# Substitutions in a minibinder against a bacterial DUF2914 domain-containing protein

The binder covers a β-sheet surface of a bacterial DUF2914 domain-containing protein, comprising an exposed strand edge, a hydrophobic groove beside it and an aromatic face bordered by charged residues. The first strand of the 94-residue minibinder pairs with that edge, and its later strands lie across the face. All structures and binding outcomes described here are computed predictions, not measurements.

Target sequence: MCEGIKDHRPRDEAIVFSIRLGSIYCFTDFEPVPDKTNIYHRWFIRDKLRTERKLPVKPARWSTFSKIRLLKGDKGPWRVEITDQQGIIFQTLRFSVTD

Starting binder: QSDPRRLRAQVAAPGRGFLALPARSSDGKEFTLFFYKDSDGRLVASAAEPDDEPNGLNHRYDAPKRRVTITFDDDEVYTVELTDDQLEAIRAFQ

In silico complex, binder last:
Amino acid sequence: MCEGIKDHRPRDEAIVFSIRLGSIYCFTDFEPVPDKTNIYHRWFIRDKLRTERKLPVKPARWSTFSKIRLLKGDKGPWRVEITDQQGIIFQTLRFSVTD
Amino acid sequence: QSDPRRLRAQVAAPGRGFLALPARSSDGKEFTLFFYKDSDGRLVASAAEPDDEPNGLNHRYDAPKRRVTITFDDDEVYTVELTDDQLEAIRAFQ
């Protein structure tokens, strides 16, 4: 019996996806959203910007997402930077794509 | 003043970290609903139109009312009343 195991995931858990999965999604949930604005999902592969998605968010709480379709040659380290309109990073999500 | 701004974020892939359900609003518009768990383990909903680039905009899932309200950036609002089968799928995902 796994008594006392916390429901929380380990902080430093490595995230790895097979390229065969075809797409990776980034889900973001903002609470609160004080004023209508835009946020950005900036997708990087091997430290090079692949694409940037401008996503509107509205009060009081807003959930939005973007995805990237995985192409040939897309194995390697990825990150998604989640930013405000000024480019200030809220959070960076890192993952790897392998076979 | 202990109400800090929160962002809950995660990456996921089909079959890895989210549930996708086809759904229809009360006025007949088709959507894909997405359900995922945030870093606190709470269920979060999102939506997109079928076959669209997922720039999904959504409102909060109202579990007591069995309802997802979808709000687009042009202020169009759609309501999905969840079927029993959809609720069972959500329960099983949790």

Each round modifies the working design, the best variant so far, and is compared with it. Target residues are labelled as such; all others belong to the binder.

## Round 1: S39H/G56F

Both positions lie in loops. Ser39 has no stable contact, and Gly56 grazes target Ser63, Thr64 and Phe65. The pair is predicted to weaken binding and is dropped. His39 reaches target Met1, but Phe56 only brushes target Thr64, and Asp73 leaves target Pro56. The added ring may disturb its surroundings without finding a pocket.

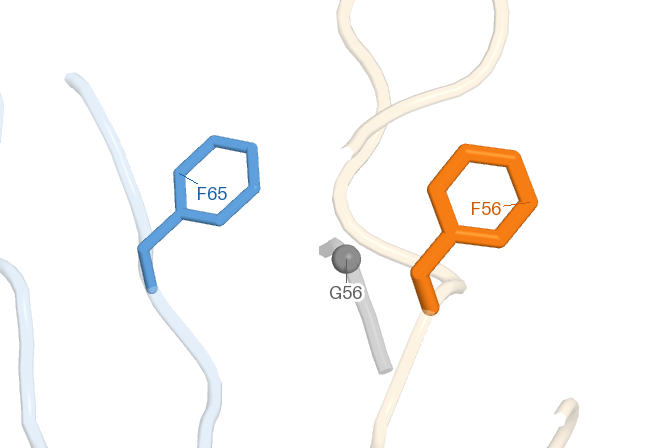
G56F beside target Phe65, with the old residue in gray, the new side chain in orange and the target in blue. Dashes in these pictures mark polar contacts in a single prediction; the discussion ignores those that don't recur across predictions.

## Round 2: R8Q/A9K

In the first strand, Arg8 pairs through its backbone with target Asp29, and Ala9 rests on target Leu93. The variant is a poorer predicted binder and is set aside. Gln8 keeps the pairing and Lys9 touches target Gln91 and Leu93, but Leu7 loses target Ile82. A charged side chain may suit this hydrophobic groove poorly.

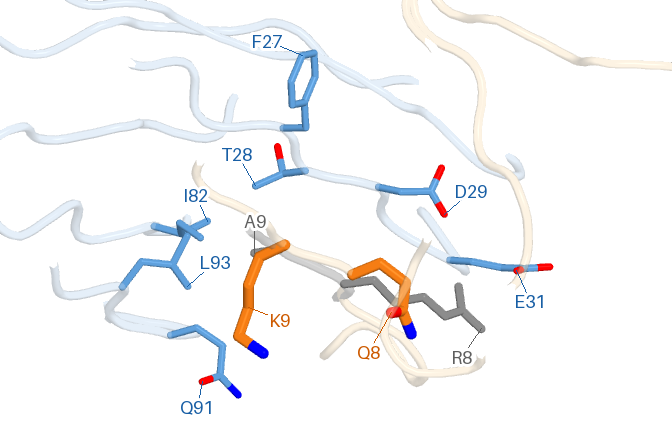
R8Q/A9K among target Asp29, Ile82, Gln91 and Leu93.

## Round 3: L57F/N58Y

In the fifth strand, Leu57 skims target Trp62 through Thr64, and Asn58 hydrogen-bonds to the backbone of target Ser63. Predicted binding is about the same, so the working design stands. Phe57 stays peripheral, while Tyr58 trades the hydrogen bond for packing against target Arg61 and Trp62, perhaps an even exchange.

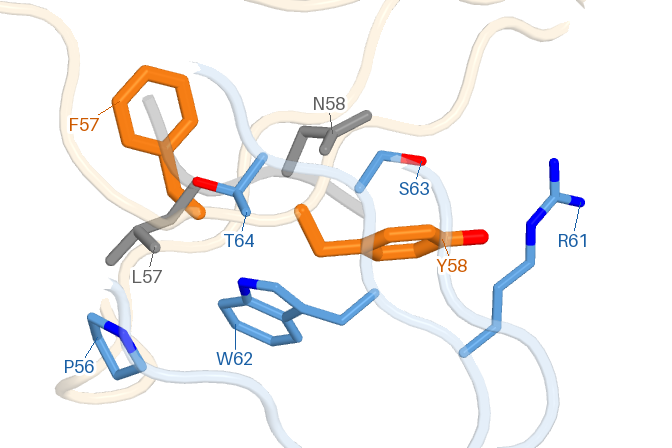
L57F/N58Y near target Arg61, Trp62, Ser63 and Thr64.

## Round 4: F18W/N55D

Phe18, in the second strand, lies against target Tyr25 and Phe27; loop residue Asn55 lightly touches the area around target Arg53 and Leu55. The substitutions are expected to reduce affinity and are not kept. Trp18 meets the same rings and Asp55 remains marginal, but Arg16 loses target Val16 and Phe17. The larger indole may displace neighbouring parts of the binder.

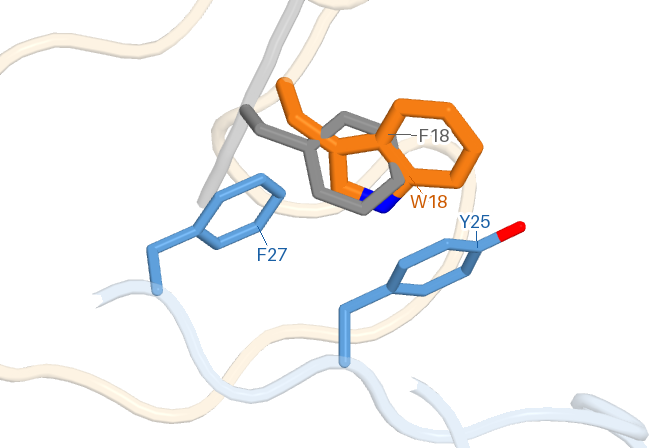
F18W against target Tyr25 and Phe27.

## Round 5: F18L/A47M

Phe18 contacts target Tyr25 and Phe27, while Ala47, in the fourth strand, scarcely reaches target Phe65. Expected affinity changes little, and neither substitution is adopted. Leu18 keeps the same partners and Met47 adds no firm contact, suggesting that position 18 does not require a ring.

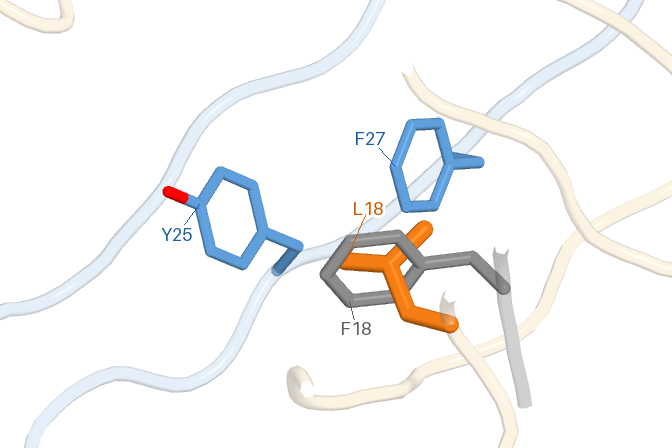
F18L beside target Tyr25 and Phe27.

## Round 6: R5K/P14V

In the loops flanking the first strand, Arg5 grazes target Glu31 and Pro14 sits on target Tyr25. This combination is expected to hurt binding and is discarded. The binder shifts: Val14 occupies the pocket that held Val11, Arg8 pairs with target Glu31, and Lys5 brushes target Pro34. Proline may help fix the strand's register by marking its end.

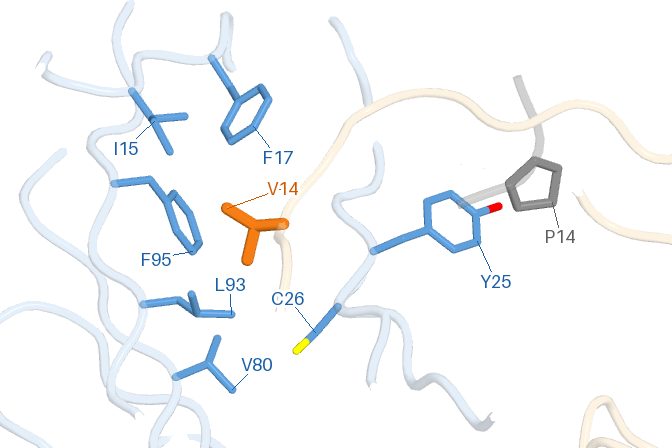
P14V with target Ile15, Phe17, Tyr25 and Phe95, the old binder superimposed on the new pose.

## Round 7: R8N/V11M

Arg8 pairs with target Asp29, and Val11, on the same strand, fills a pocket of target Ile15, Phe17, Cys26, Leu93 and Phe95. The variant is a comparable predicted binder and is not retained. Asn8 preserves the backbone pairing. Met11 loses target Ile15 but reaches target Trp43 and Val80, so the pocket apparently accommodates a longer hydrophobic chain.

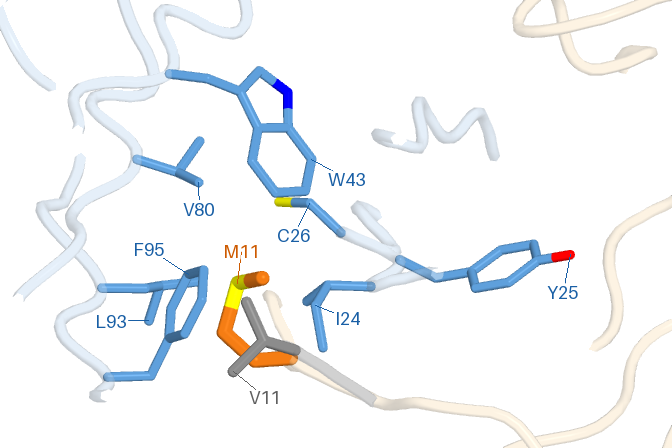
V11M among target Cys26, Trp43, Val80, Leu93 and Phe95.

## Round 8: R16G/G56Y

Loop residue Arg16 hydrogen-bonds to the backbone of target Val16 and leans on target Phe17; Gly56 makes only glancing contact. Binding is predicted to weaken, leaving the working design unchanged. Gly16 has no stable partner, while Tyr56 meets target Leu55 and Pro56. The lost loop anchor may outweigh this packing, though the ring at 56 could itself be costly.

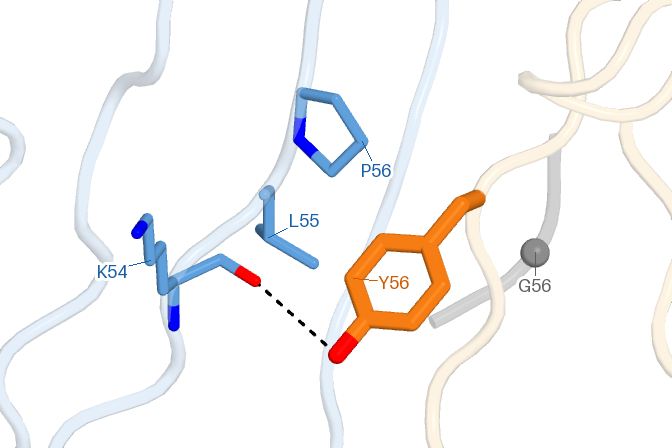
G56Y near target Lys54, Leu55 and Pro56, the old binder overlaid on the new pose.

## Round 9: F18W/D75G

Phe18 rests on target Tyr25 and Phe27, and Asp75, in the seventh strand, forms a salt bridge with target Lys58. The result is a far poorer predicted binder and is rejected. Trp18 retains only target Phe27, and the salt bridge disappears. The larger penalty than in round 4 suggests a role for Asp75, although glycine may also destabilize the strand.

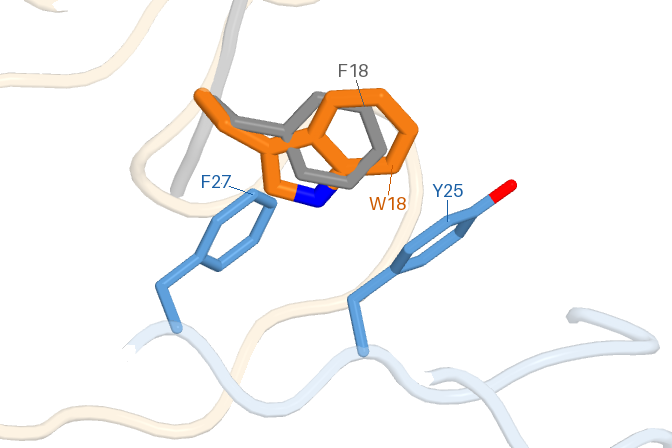
F18W with target Tyr25 and Phe27.

## Round 10: R8L/S46Y

Arg8 pairs with target Asp29, while Ser46, in the fourth strand, touches target Phe65. Affinity is expected to fall, and the pair is dropped. Leu8 keeps the pairing. Tyr46 spreads over the aromatic face and hydrogen-bonds to the backbones of target Thr28 and Thr64, but Phe34 loses target Phe27 and Val44 loses target Asp29. Tyrosine may be crowding out existing packing.

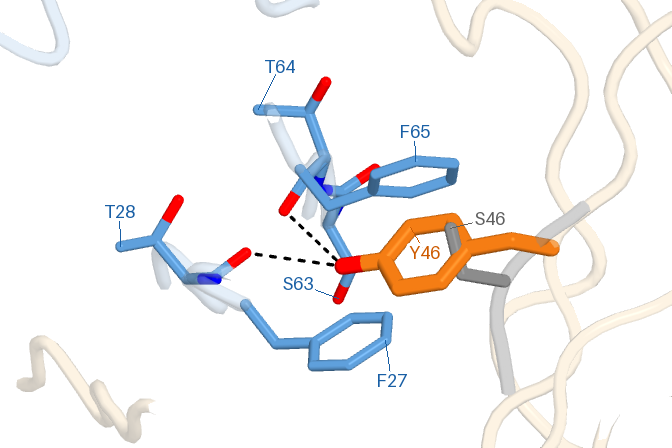
S46Y among target Phe27, Thr28, Ser63, Thr64 and Phe65.

## Round 11: V44Y/G56M

Val44, in the fourth strand, contacts target Asp29, and Gly56 lies loosely against target Ser63 through Phe65. The predicted effect is roughly neutral, so neither substitution carries forward. Tyr44 keeps the same partner and Met56 reaches target Pro56. Flexible methionine may fit here more easily than a ring, although the accompanying substitutions differ.

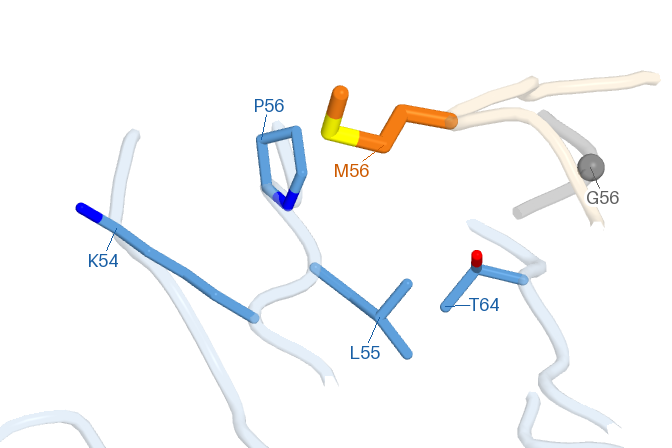
G56M near target Leu55, Pro56 and Thr64, the old binder superimposed on the new pose.

## Round 12: L7A/N55S

Leu7, in the first strand, nestles among target Thr28, Phe30, Ile82 and Phe90; Asn55 is peripheral. Predicted affinity is essentially unchanged, and the working design stays. Ala7 keeps only target Phe30, and Ser55 has no lasting contact. A new salt bridge from Asp52 to target Lys67 might compensate, but the contacts do not clearly explain this tolerance.

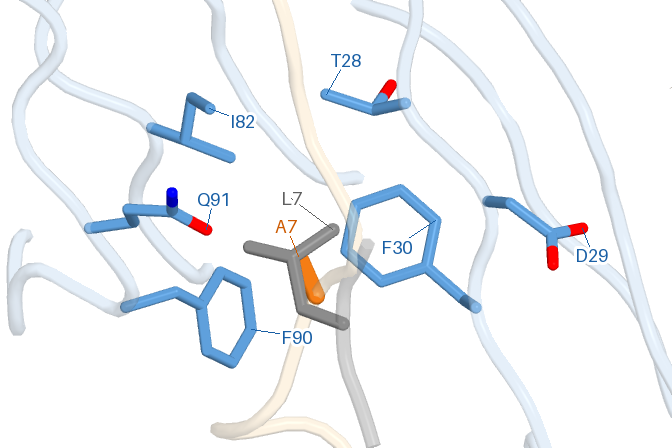
L7A among target Thr28, Phe30, Ile82 and Phe90.

## Round 13: Y36N/D75Q

Tyr36, in the third strand, lies on target Phe27 and hydrogen-bonds to target Ser63, while Asp75 pairs with the charge of target Lys58. The substitutions are predicted to weaken binding and are set aside. Asn36 keeps only target Phe27, Gln75 has no stable partner, and Asp73 releases target Pro56 and Lys58. As in round 9, removing the charge may loosen this region.

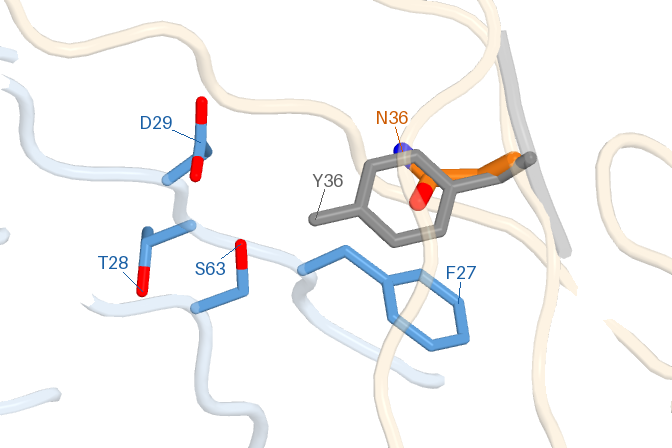
Y36N near target Phe27, Thr28, Asp29 and Ser63.

## Round 14: Y36W/D73A

Tyr36 engages target Phe27 and Ser63; loop residue Asp73 touches target Pro56 and hydrogen-bonds through its backbone to target Lys58. The pair is expected to enhance affinity and enters the working design. Trp36 loses the hydrogen bond but spans target Phe27, Thr28 and Asp29. Ala73 keeps its backbone bond and meets target Trp62, while Leu57 pairs with target Ser63. Broader packing and added strand pairing plausibly contribute, but neither substitution is isolated.

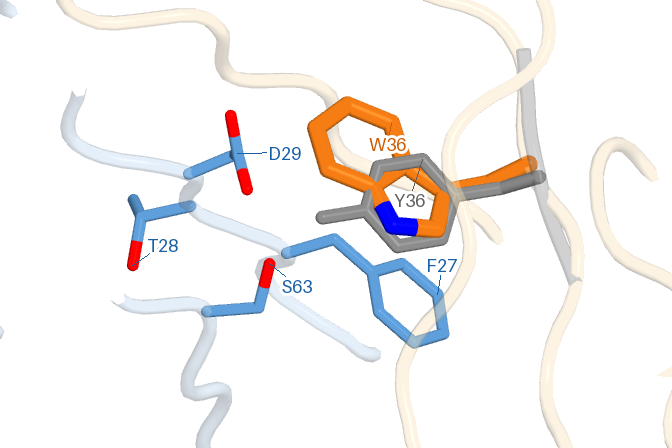
Y36W near target Phe27, Thr28, Asp29 and Ser63.

## Round 15: R6F/N58I

Arg6, just before the first strand, pairs with and rests against target Glu31; Asn58 now touches target Arg61 and Trp62. This variant is a poorer predicted binder and is not kept. Phe6 turns toward target Phe30, Ile82, Phe90 and Gln91 as Leu7 loses its hold there, and Ile58 retains only target Trp62. Phe6 seems to compete for the groove at the expense of backbone pairing.

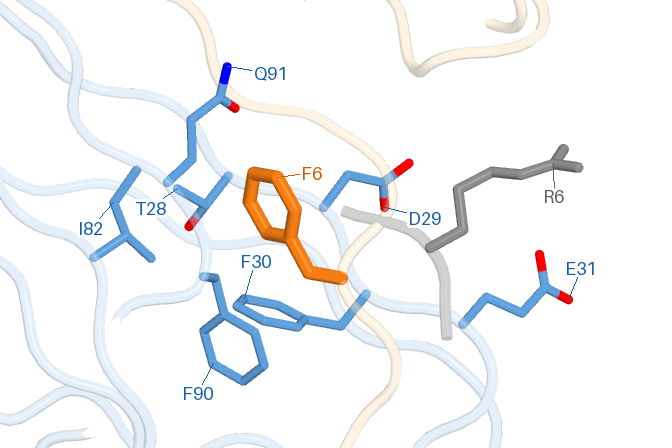
R6F among target Phe30, Glu31, Ile82, Phe90 and Gln91.

## Round 16: A12L/R16V

Ala12, in the first strand, pairs with target Tyr25, and Arg16 now rests on target Leu21. Little change in binding is predicted, and the working design stands. Both contacts survive and Leu12 adds target Phe27. However, Ala9 loses target Leu93 and Val11 loses target Phe17, possibly cancelling the gain.

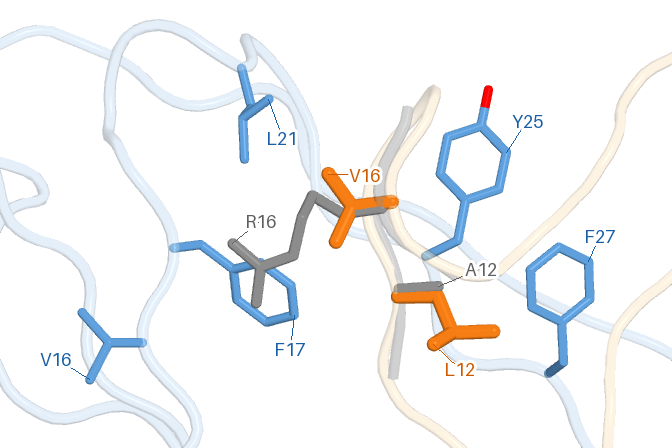
A12L/R16V with target Phe17, Leu21, Tyr25 and Phe27.

## Round 17: R6V/N55E

Arg6 pairs with target Glu31, and Asn55 just reaches target Thr64. These substitutions are expected to hurt binding and are discarded. Val6 moves onto target Phe30 and Phe90, Leu7 loses target Thr28, Phe30 and Ile82, and Glu55 finds no stable partner. As in round 15, a hydrophobic residue at 6 appears to displace its neighbour.

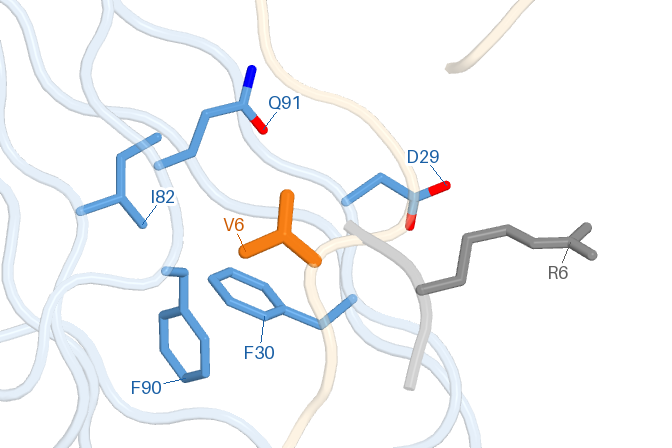
R6V near target Phe30, Ile82 and Phe90, the old binder overlaid on the new pose.

## Round 18: F18A/H59A

Phe18 contacts target Tyr25 and Phe27, and His59, in the fifth strand, hydrogen-bonds to target Ser63. The pair is predicted to strengthen binding greatly and is carried forward. Ala18 keeps target Phe27, while Ala59 only grazes target Arg61 and Ser63. Elsewhere, the backbones of Asp52 and Gly56 gain hydrogen bonds to target Lys67 and Thr64, respectively, and Asn55 settles on target Leu55. Removing bulk may let this loop seat more closely, though neither substitution can be credited alone.

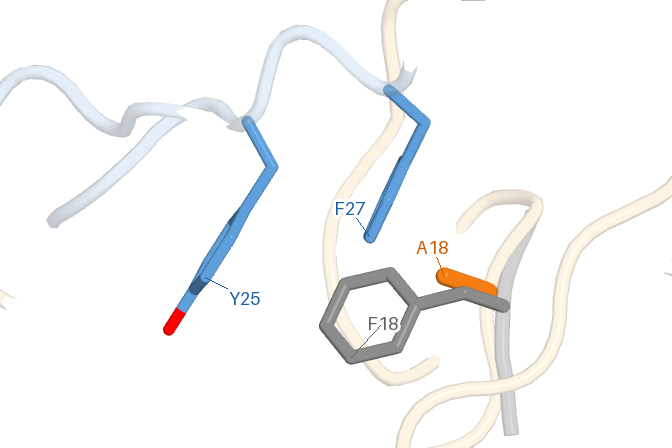
F18A beside target Tyr25 and Phe27.

## The highest-ranked design

The best variant carries F18A/Y36W/H59A/D73A. It is a far better predicted binder than the starting design, and its interface is modelled with confidence.

Final binder: QSDPRRLRAQVAAPGRGALALPARSSDGKEFTLFFWKDSDGRLVASAAEPDDEPNGLNARYDAPKRRVTITFADDEVYTVELTDDQLEAIRAFQ

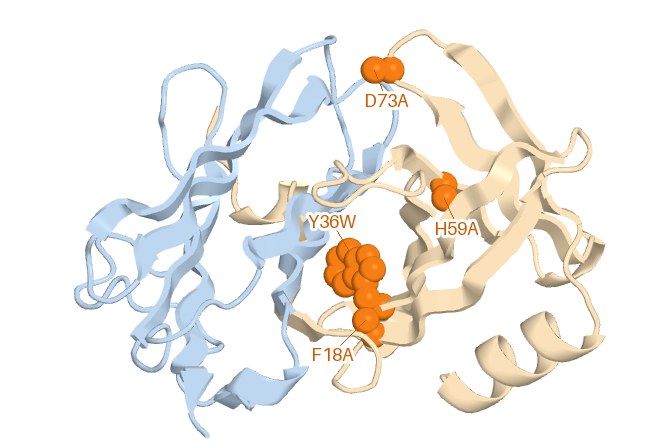
The whole final complex, with the target in pale blue, the binder in pale orange and the F18A/Y36W/H59A/D73A side chains as orange spheres.

## What this target wants from a binder

The predictions favor backbone pairing of positions 6, 8, 10 and 12 with target Glu31, Asp29, Phe27 and Tyr25. Between them, nonpolar side chains line the groove: leucine at 7 (alanine is tolerated), alanine at 9, and valine or methionine at 11. Pro14 appears to hold the register, and position 16 suits a side chain able to reach target Phe17 or Leu21.

Over target Tyr25, Phe27 and Phe65, the favored arrangement combines aromatic Phe34 and Trp36 with small residues at 18, 46 and 48. Alanines at 59 and 73 accompany a second stretch of backbone pairing, joining Gly56 and Asn58 to target Phe65 and Ser63. At the rim, acidic Glu53 and Asp75 complement target Arg53 and Lys58.

Because the substitutions come in pairs, individual effects remain inferences. With that caveat, the predictions disfavor hydrophobic residues at 6, lysine at 9, valine at 14, glycine at 16, tryptophan at 18, aromatic rings at 46 or 56, acids at 55 and loss of the negative charge at 75.